# Redesigning a nanobody against a DDE domain-containing protein

The target was a DDE domain-containing protein from Candidatus Calditenuaceae archaeon HR02: MFMGFLDGLRTPVPVVLYALFLIDDTEVRLGGSSAWFFIAYEPLERKILGMWLSWTRNQLVVERFLRELVRRFGRHPVYADGGSHYLAACKSLGLEHRV

The starting binder was a 126-residue nanobody: EVQLVESGGGLVQAGDSLRLSCTASGRTSGIILMAWFRQAPGKEREFVSVIVLIKFIIDYADSVRGRFSISADSAKNTVYLQMNSLKPEDTAVYYCAVKLAQLGGFVTLGDPFQHWGQGTQVTVSS

The site was a largely hydrophobic set of target strands and neighbouring helices. The binder's CDR2 lay against target V28, F37, I39 and I48. Its CDR3 made backbone hydrogen bonds to target M51 and L53, and placed F106 among target G50, W52, F65, E68, L69 and R72.

All structures and binding outcomes here are predictions, with no experiments behind them. Numbering is sequential along each chain, rather than by an antibody scheme. Every substitution was in the binder, and each trial was compared with the parent, the best design up to that point.

## Trial 1: G105L, L109A, G110N

Predicted affinity after G105L, L109A and G110N stood below the parent's. In CDR3, L109 had rested on target I48, which the short alanine no longer reached, a plausible cost. L105 only grazed the target, as glycine had, and N110 found no lasting partner.

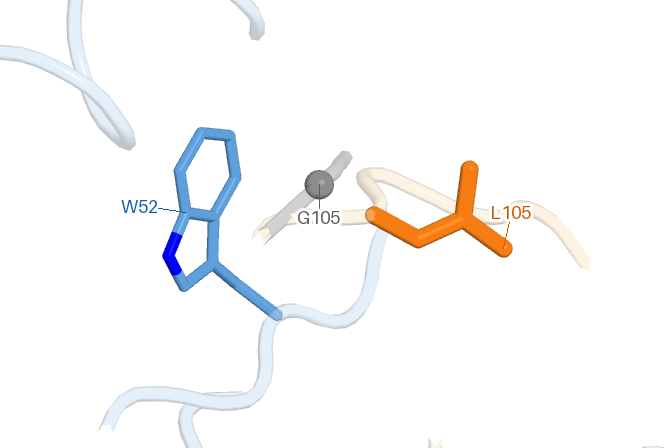
G105L near target W52, with the old side chain gray, the new one orange and the target blue. Each close-up shows one of several predicted models, with close polar atoms joined by dashes; only those that persist from model to model count as bonds in the text.

## Trial 2: K55R, F106Q, L109W

K55R, F106Q and L109W greatly weakened predicted binding. No reliable pose emerged, so the new contacts were unknown. Replacing the well-surrounded F106 ring with a polar amide was a likely cause, though the variant also altered binder K55's salt bridge partner role with target D24 and enlarged the side chain beside target I48.

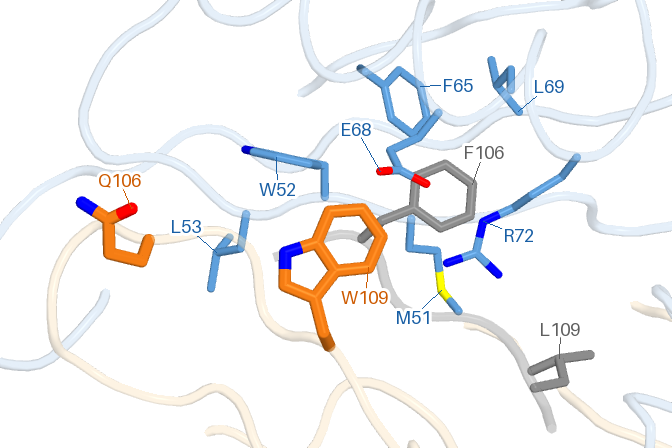
F106Q and L109W, overlaid on the parent's pose, with target M51, W52, L53, F65, E68, L69 and R72.

## Trial 3: F106S, L109I

With F106S and L109I, the binder fell far short of the parent in the predictions. Again it could not be placed confidently. Isoleucine preserved leucine's size and hydrophobicity, so suspicion fell on serine, which is too small and polar to fill a phenylalanine's pocket.

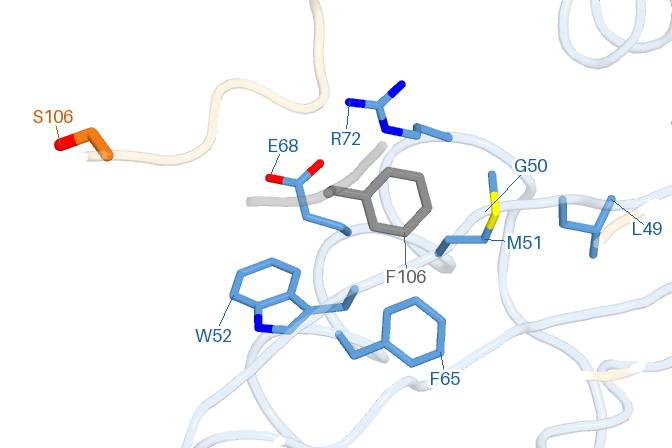
F106S, overlaid on the parent's pose, among target W52, F65, E68 and R72.

## Trial 4: L103I, G104N

Introduced together, L103I and G104N improved predicted affinity, and this design became the parent. The contacts did not explain the gain. I103 kept target L53 and W55 but lost L30 and S54, while N104 made the same backbone hydrogen bond to target L53 as glycine. Binder D62 also lost its salt bridge to target K47.

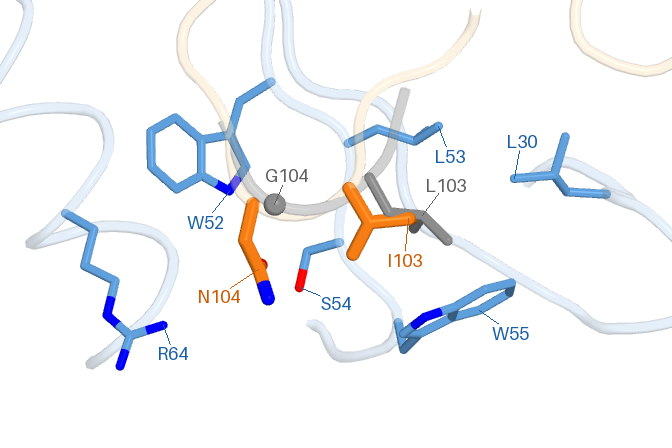
L103I and G104N beside target L30, L53, S54 and W55.

## Trial 5: A101V, T108I

A101V and T108I left computed affinity below the parent's. V101 leaned on target L53 instead of L30, and I108 pressed against target R72, which threonine had only brushed. Extra hydrophobic bulk at these CDR3 positions did not help, though neither could be blamed alone.

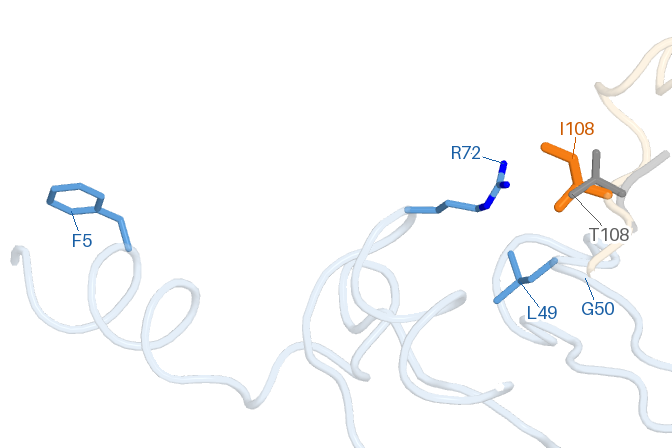
T108I near target F5, L49, G50 and R72.

## Trial 6: N104D, G110R

N104D and G110R left predicted binding essentially as it was, and the parent stayed. D104 kept the hydrogen bond to target L53, which uses the backbone and needs no particular side chain. R110 made no steady contact where glycine had skimmed target F5.

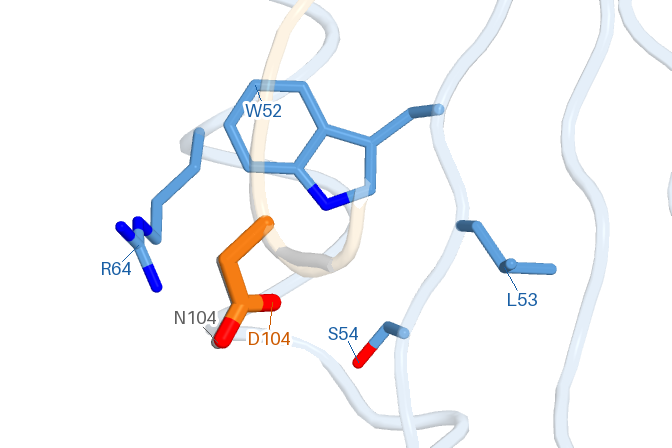
N104D beside target W52, L53, S54 and R64.

## Trial 7: I103P, F106M

Carrying I103P and F106M, the binder was predicted to do far worse than the parent. P103 held target W55 but lost L53. M106 reached most of the pocket, missing target G50, yet a flexible chain may fill it less snugly than a flat ring. Proline may also have strained the loop.

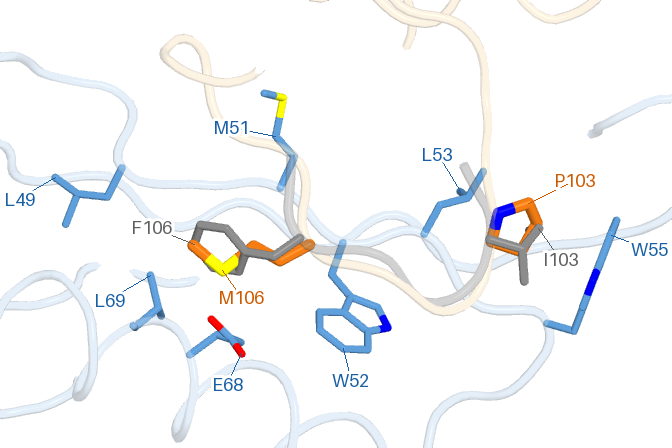
F106M and I103P with target W52, L53, W55, E68 and L69.

## Trial 8: G105V, V107I

G105V and V107I raised predicted affinity, giving a new parent. I107 retained valine's backbone hydrogen bond and side-chain packing with target M51, while V105 remained at the margin. In CDR1, I32 gained contact with target L53. Fuller packing or a stiffer loop could account for the gain.

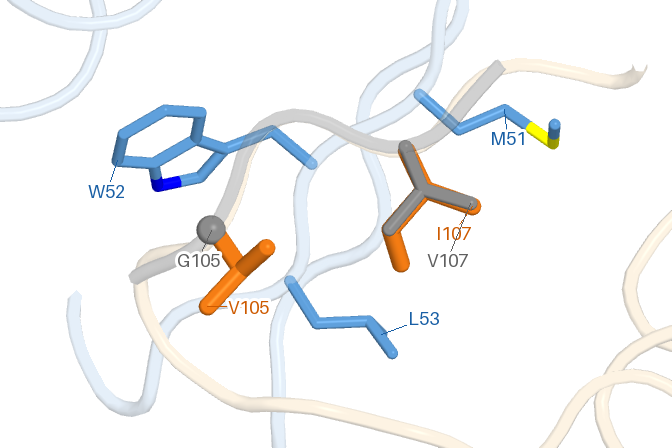
V107I and G105V beside target M51, W52 and L53, with the old binder overlaid on the new pose.

## Trial 9: I57V, N104G, D111Y

After I57V, N104G and D111Y, modelled affinity stood about level with the parent's, and none was kept. In CDR2, the smaller V57 still covered target I39 and I48. G104 preserved the backbone bond, and position 111 stayed clear of the target. Binder K55 gained target F37 as binder I32 lost target L53.

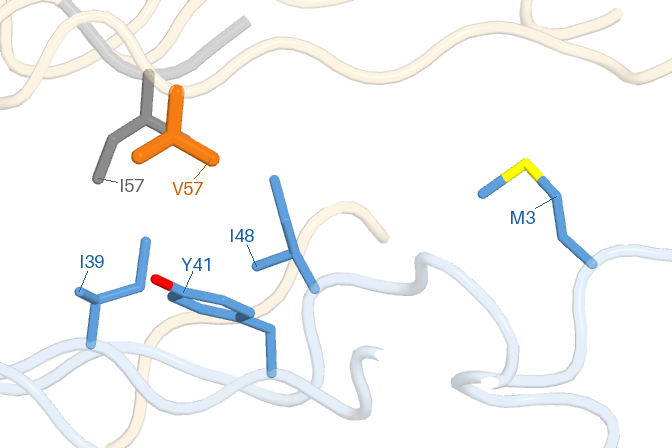
I57V near target M3, I39, Y41 and I48.

## Trial 10: V105A, L109I

V105A and L109I made little difference to predicted binding, so the parent stayed. Position 105 remained peripheral. I109 lost target I48, but binder D59 picked it up and binder D62 regained its salt bridge to target K47, perhaps compensating. This tolerance of L109I pointed further toward F106S as the problem in trial 3.

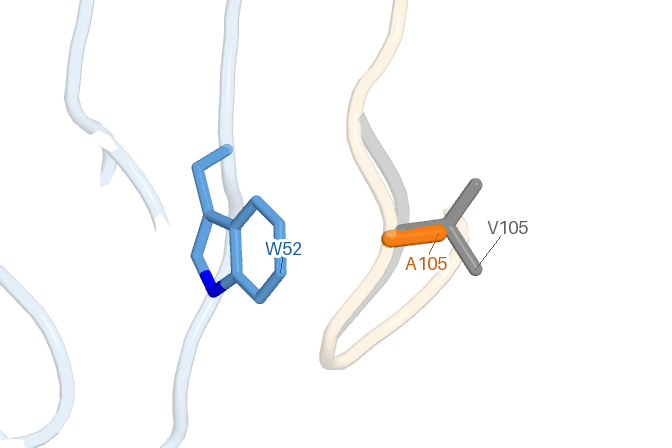
V105A beside target W52.

## Trial 11: I58L, N104Y, F106W

With I58L, N104Y and F106W, the binder underperformed the parent in the predictions. Y104 added hydrogen bonds to target W52 and S54 and packed against both, as well as R64. W106 touched the same residues as phenylalanine, and position 58 touched none steadily. More contacts did not mean a better fit: the larger rings may have crowded the site, and binder I32 lost target L53.

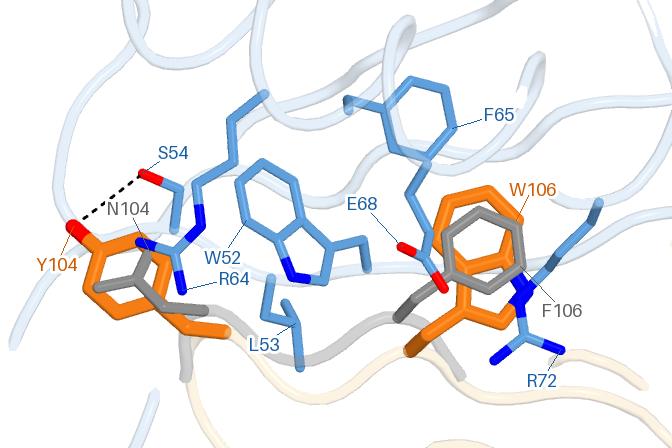
F106W and N104Y with target W52, S54, R64, F65, E68 and R72.

## Trial 12: L33Q, L109N

Introducing L33Q and L109N compromised predicted affinity. Both exchanged leucine for an amide. In CDR1, Q33 still lay on target M51, while N109 only brushed target I48 and M51. Polar groups probably suited this greasy patch poorly, since they give up water without finding replacement partners.

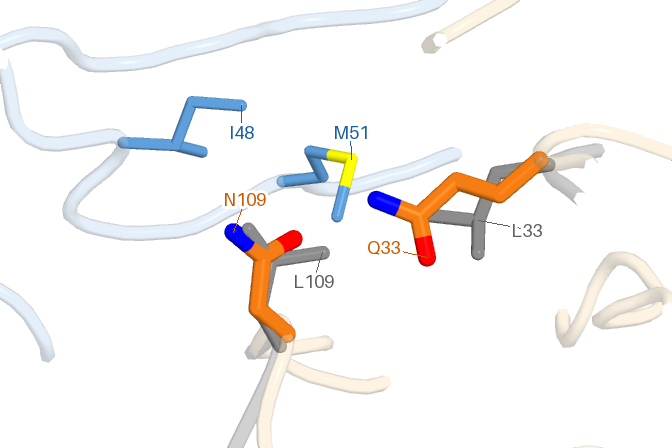
L109N and L33Q beside target I48 and M51.

## Trial 13: V52A, I54T, F106W

Predicted affinity after V52A, I54T and F106W fell below the parent's. A52 lost target M51 and hardly reached target F37, while T54 kept target V28 but lost F37. Uncovering that aromatic ring was a plausible cost. W106 again kept the pocket contacts, and its share of the loss was unclear.

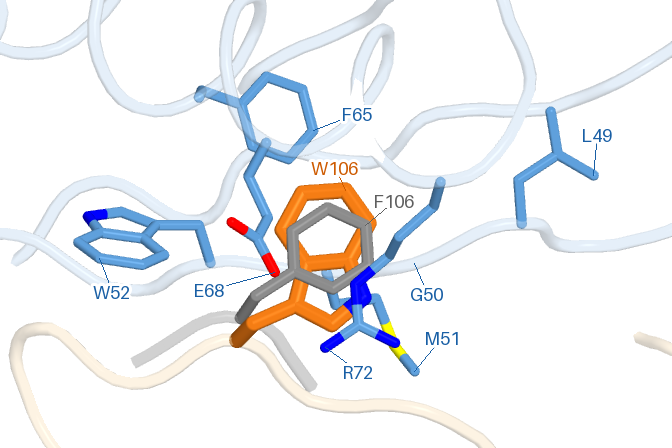
F106W among target G50, W52, F65, E68 and R72.

## Trial 14: I58T, I103G

I58T and I103G weakened predicted binding. Position 58 remained off the interface, making the missing side chain at 103 the likelier cause. Isoleucine had covered target L53, S54 and W55, whereas glycine only grazed L53. Binder I32 and A101 also lost their packing on target L53 and L30, respectively.

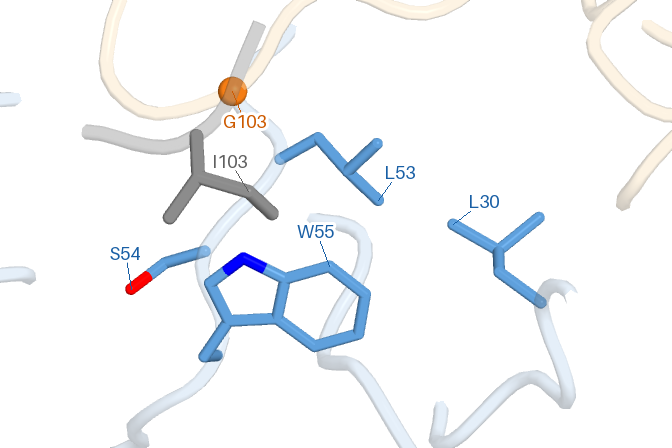
I103G beside target L30, L53, S54 and W55.

## Trial 15: I32L, I57V, T108S

With I32L, I57V and T108S, the binder was predicted to outperform the parent, and it took over that role. L32 eased away from target L53, V57 kept target I39 but lost I48, and S108 stayed marginal. Meanwhile binder K55, D59 and I103 gained target F37, I48 and L30, respectively. The benefit may have come from the binder settling differently against the surface.

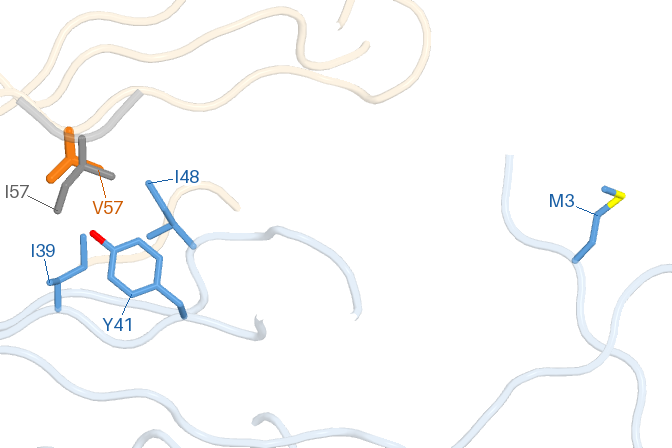
I57V with target M3, I39, Y41 and I48.

## Trial 16: A101I, N104G

A101I and N104G roughly conserved predicted affinity and were not carried forward. I101 reached target L30, which alanine had only skimmed, but binder I103 lost target L30 and S54, so the changes may have cancelled. G104 kept the backbone bond.

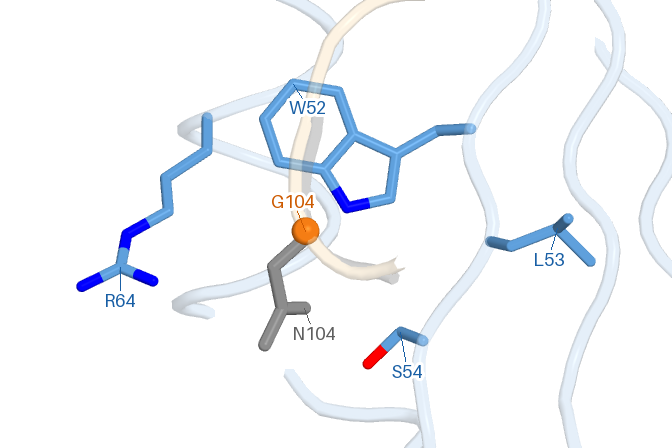
N104G near target W52, L53, S54 and R64.

## Trial 17: N104Y, F106M

Computed affinity after N104Y and F106M stood far below the parent's. Y104 spread over target W52, S54, W55 and R64, M106 kept all of phenylalanine's neighbours, and binder S108 gained hydrogen bonds to target L49 and R72. Binder D59 and I103 lost some packing, but the contacts hardly explained so large a drop. As in trial 7, the missing ring at 106 was a suspect.

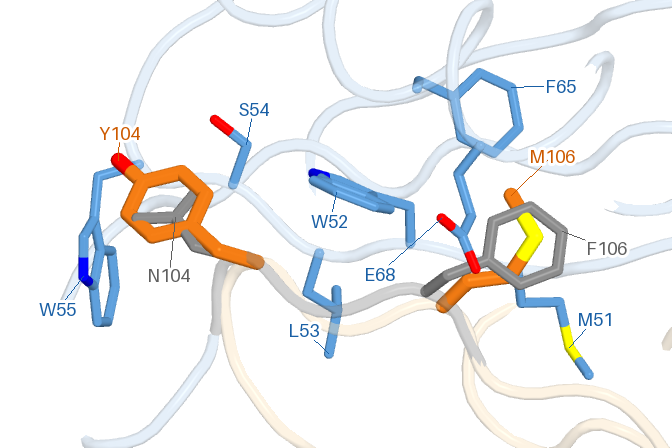
F106M and N104Y with target W52, S54, W55, F65 and E68.

## Trial 18: A101S, N104G

A101S and N104G left predicted binding about the same, and the parent stayed. Like alanine, S101 only skimmed target L30 and L53, so a small polar group appeared harmless there. Glycine again maintained the backbone bond to target L53.

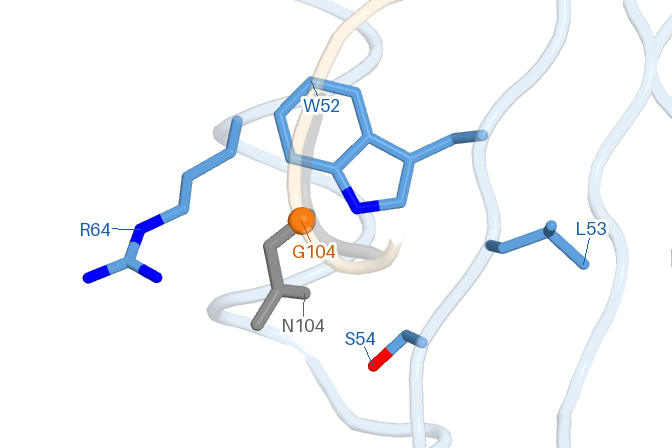
N104G alongside target W52, L53, S54 and R64.

## Trial 19: L33P, I103L, I107V

With L33P, I103L and I107V, the binder trailed the parent in the predictions. P33 largely withdrew from target M51, although binder V52 and L109 gained contact with it. L103 and V107 kept their predecessors' contacts but reversed substitutions from two earlier gains, so proline could not be blamed alone.

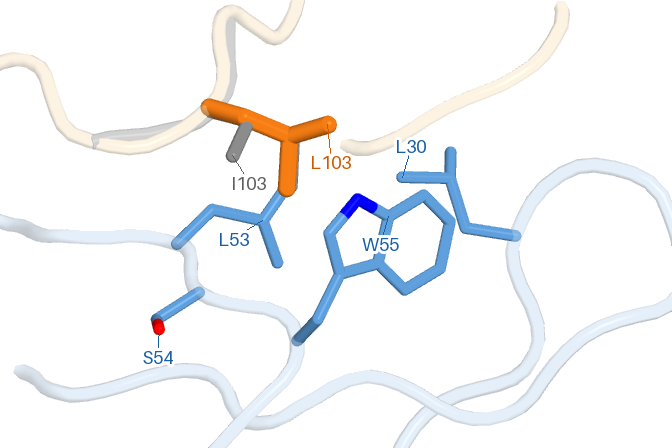
I103L beside target L30, L53, S54 and W55.

## The final design

The best design came from trial 15: EVQLVESGGGLVQAGDSLRLSCTASGRTSGILLMAWFRQAPGKEREFVSVIVLIKFVIDYADSVRGRFSISADSAKNTVYLQMNSLKPEDTAVYYCAVKLAQINVFISLGDPFQHWGQGTQVTVSS

It carried I32L, I57V, L103I, G104N, G105V, V107I and T108S, and was predicted to bind far better than the start. Its confidently modelled interface included a salt bridge from binder D111 to target R72, while binder K55's original bridge to target D24 was gone.

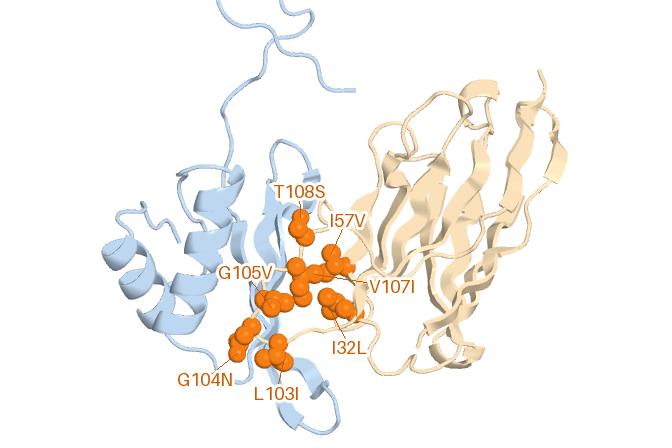
The final complex, with the target pale blue, the binder pale orange and the changed side chains as orange spheres.

## What this target wants

Above all, the predictions favored phenylalanine at binder position 106, against target W52, F65 and L69. Variants with tryptophan did worse, and those with methionine, glutamine or serine far worse, though each carried other substitutions too.

Around that anchor, they favored backbone hydrogen bonds from binder 104 and 107 to target L53 and M51. Glycine, asparagine and aspartate all served at 104, while tyrosine appeared only in poorer designs. Isoleucine was the preferred side chain at both 103, covering target L53 and W55, and 107, covering target M51.

The remaining surface favored aliphatic side chains: binder L33 on target M51, V52 and I54 on target F37, valine or isoleucine at 57 on target I39, and leucine at 109 near target I48, with isoleucine tolerated. The predictions argued against polar residues at 33, 54 or 109, proline at 33 or 103, stripping back 52 or 103, and adding bulk simply to make more contacts.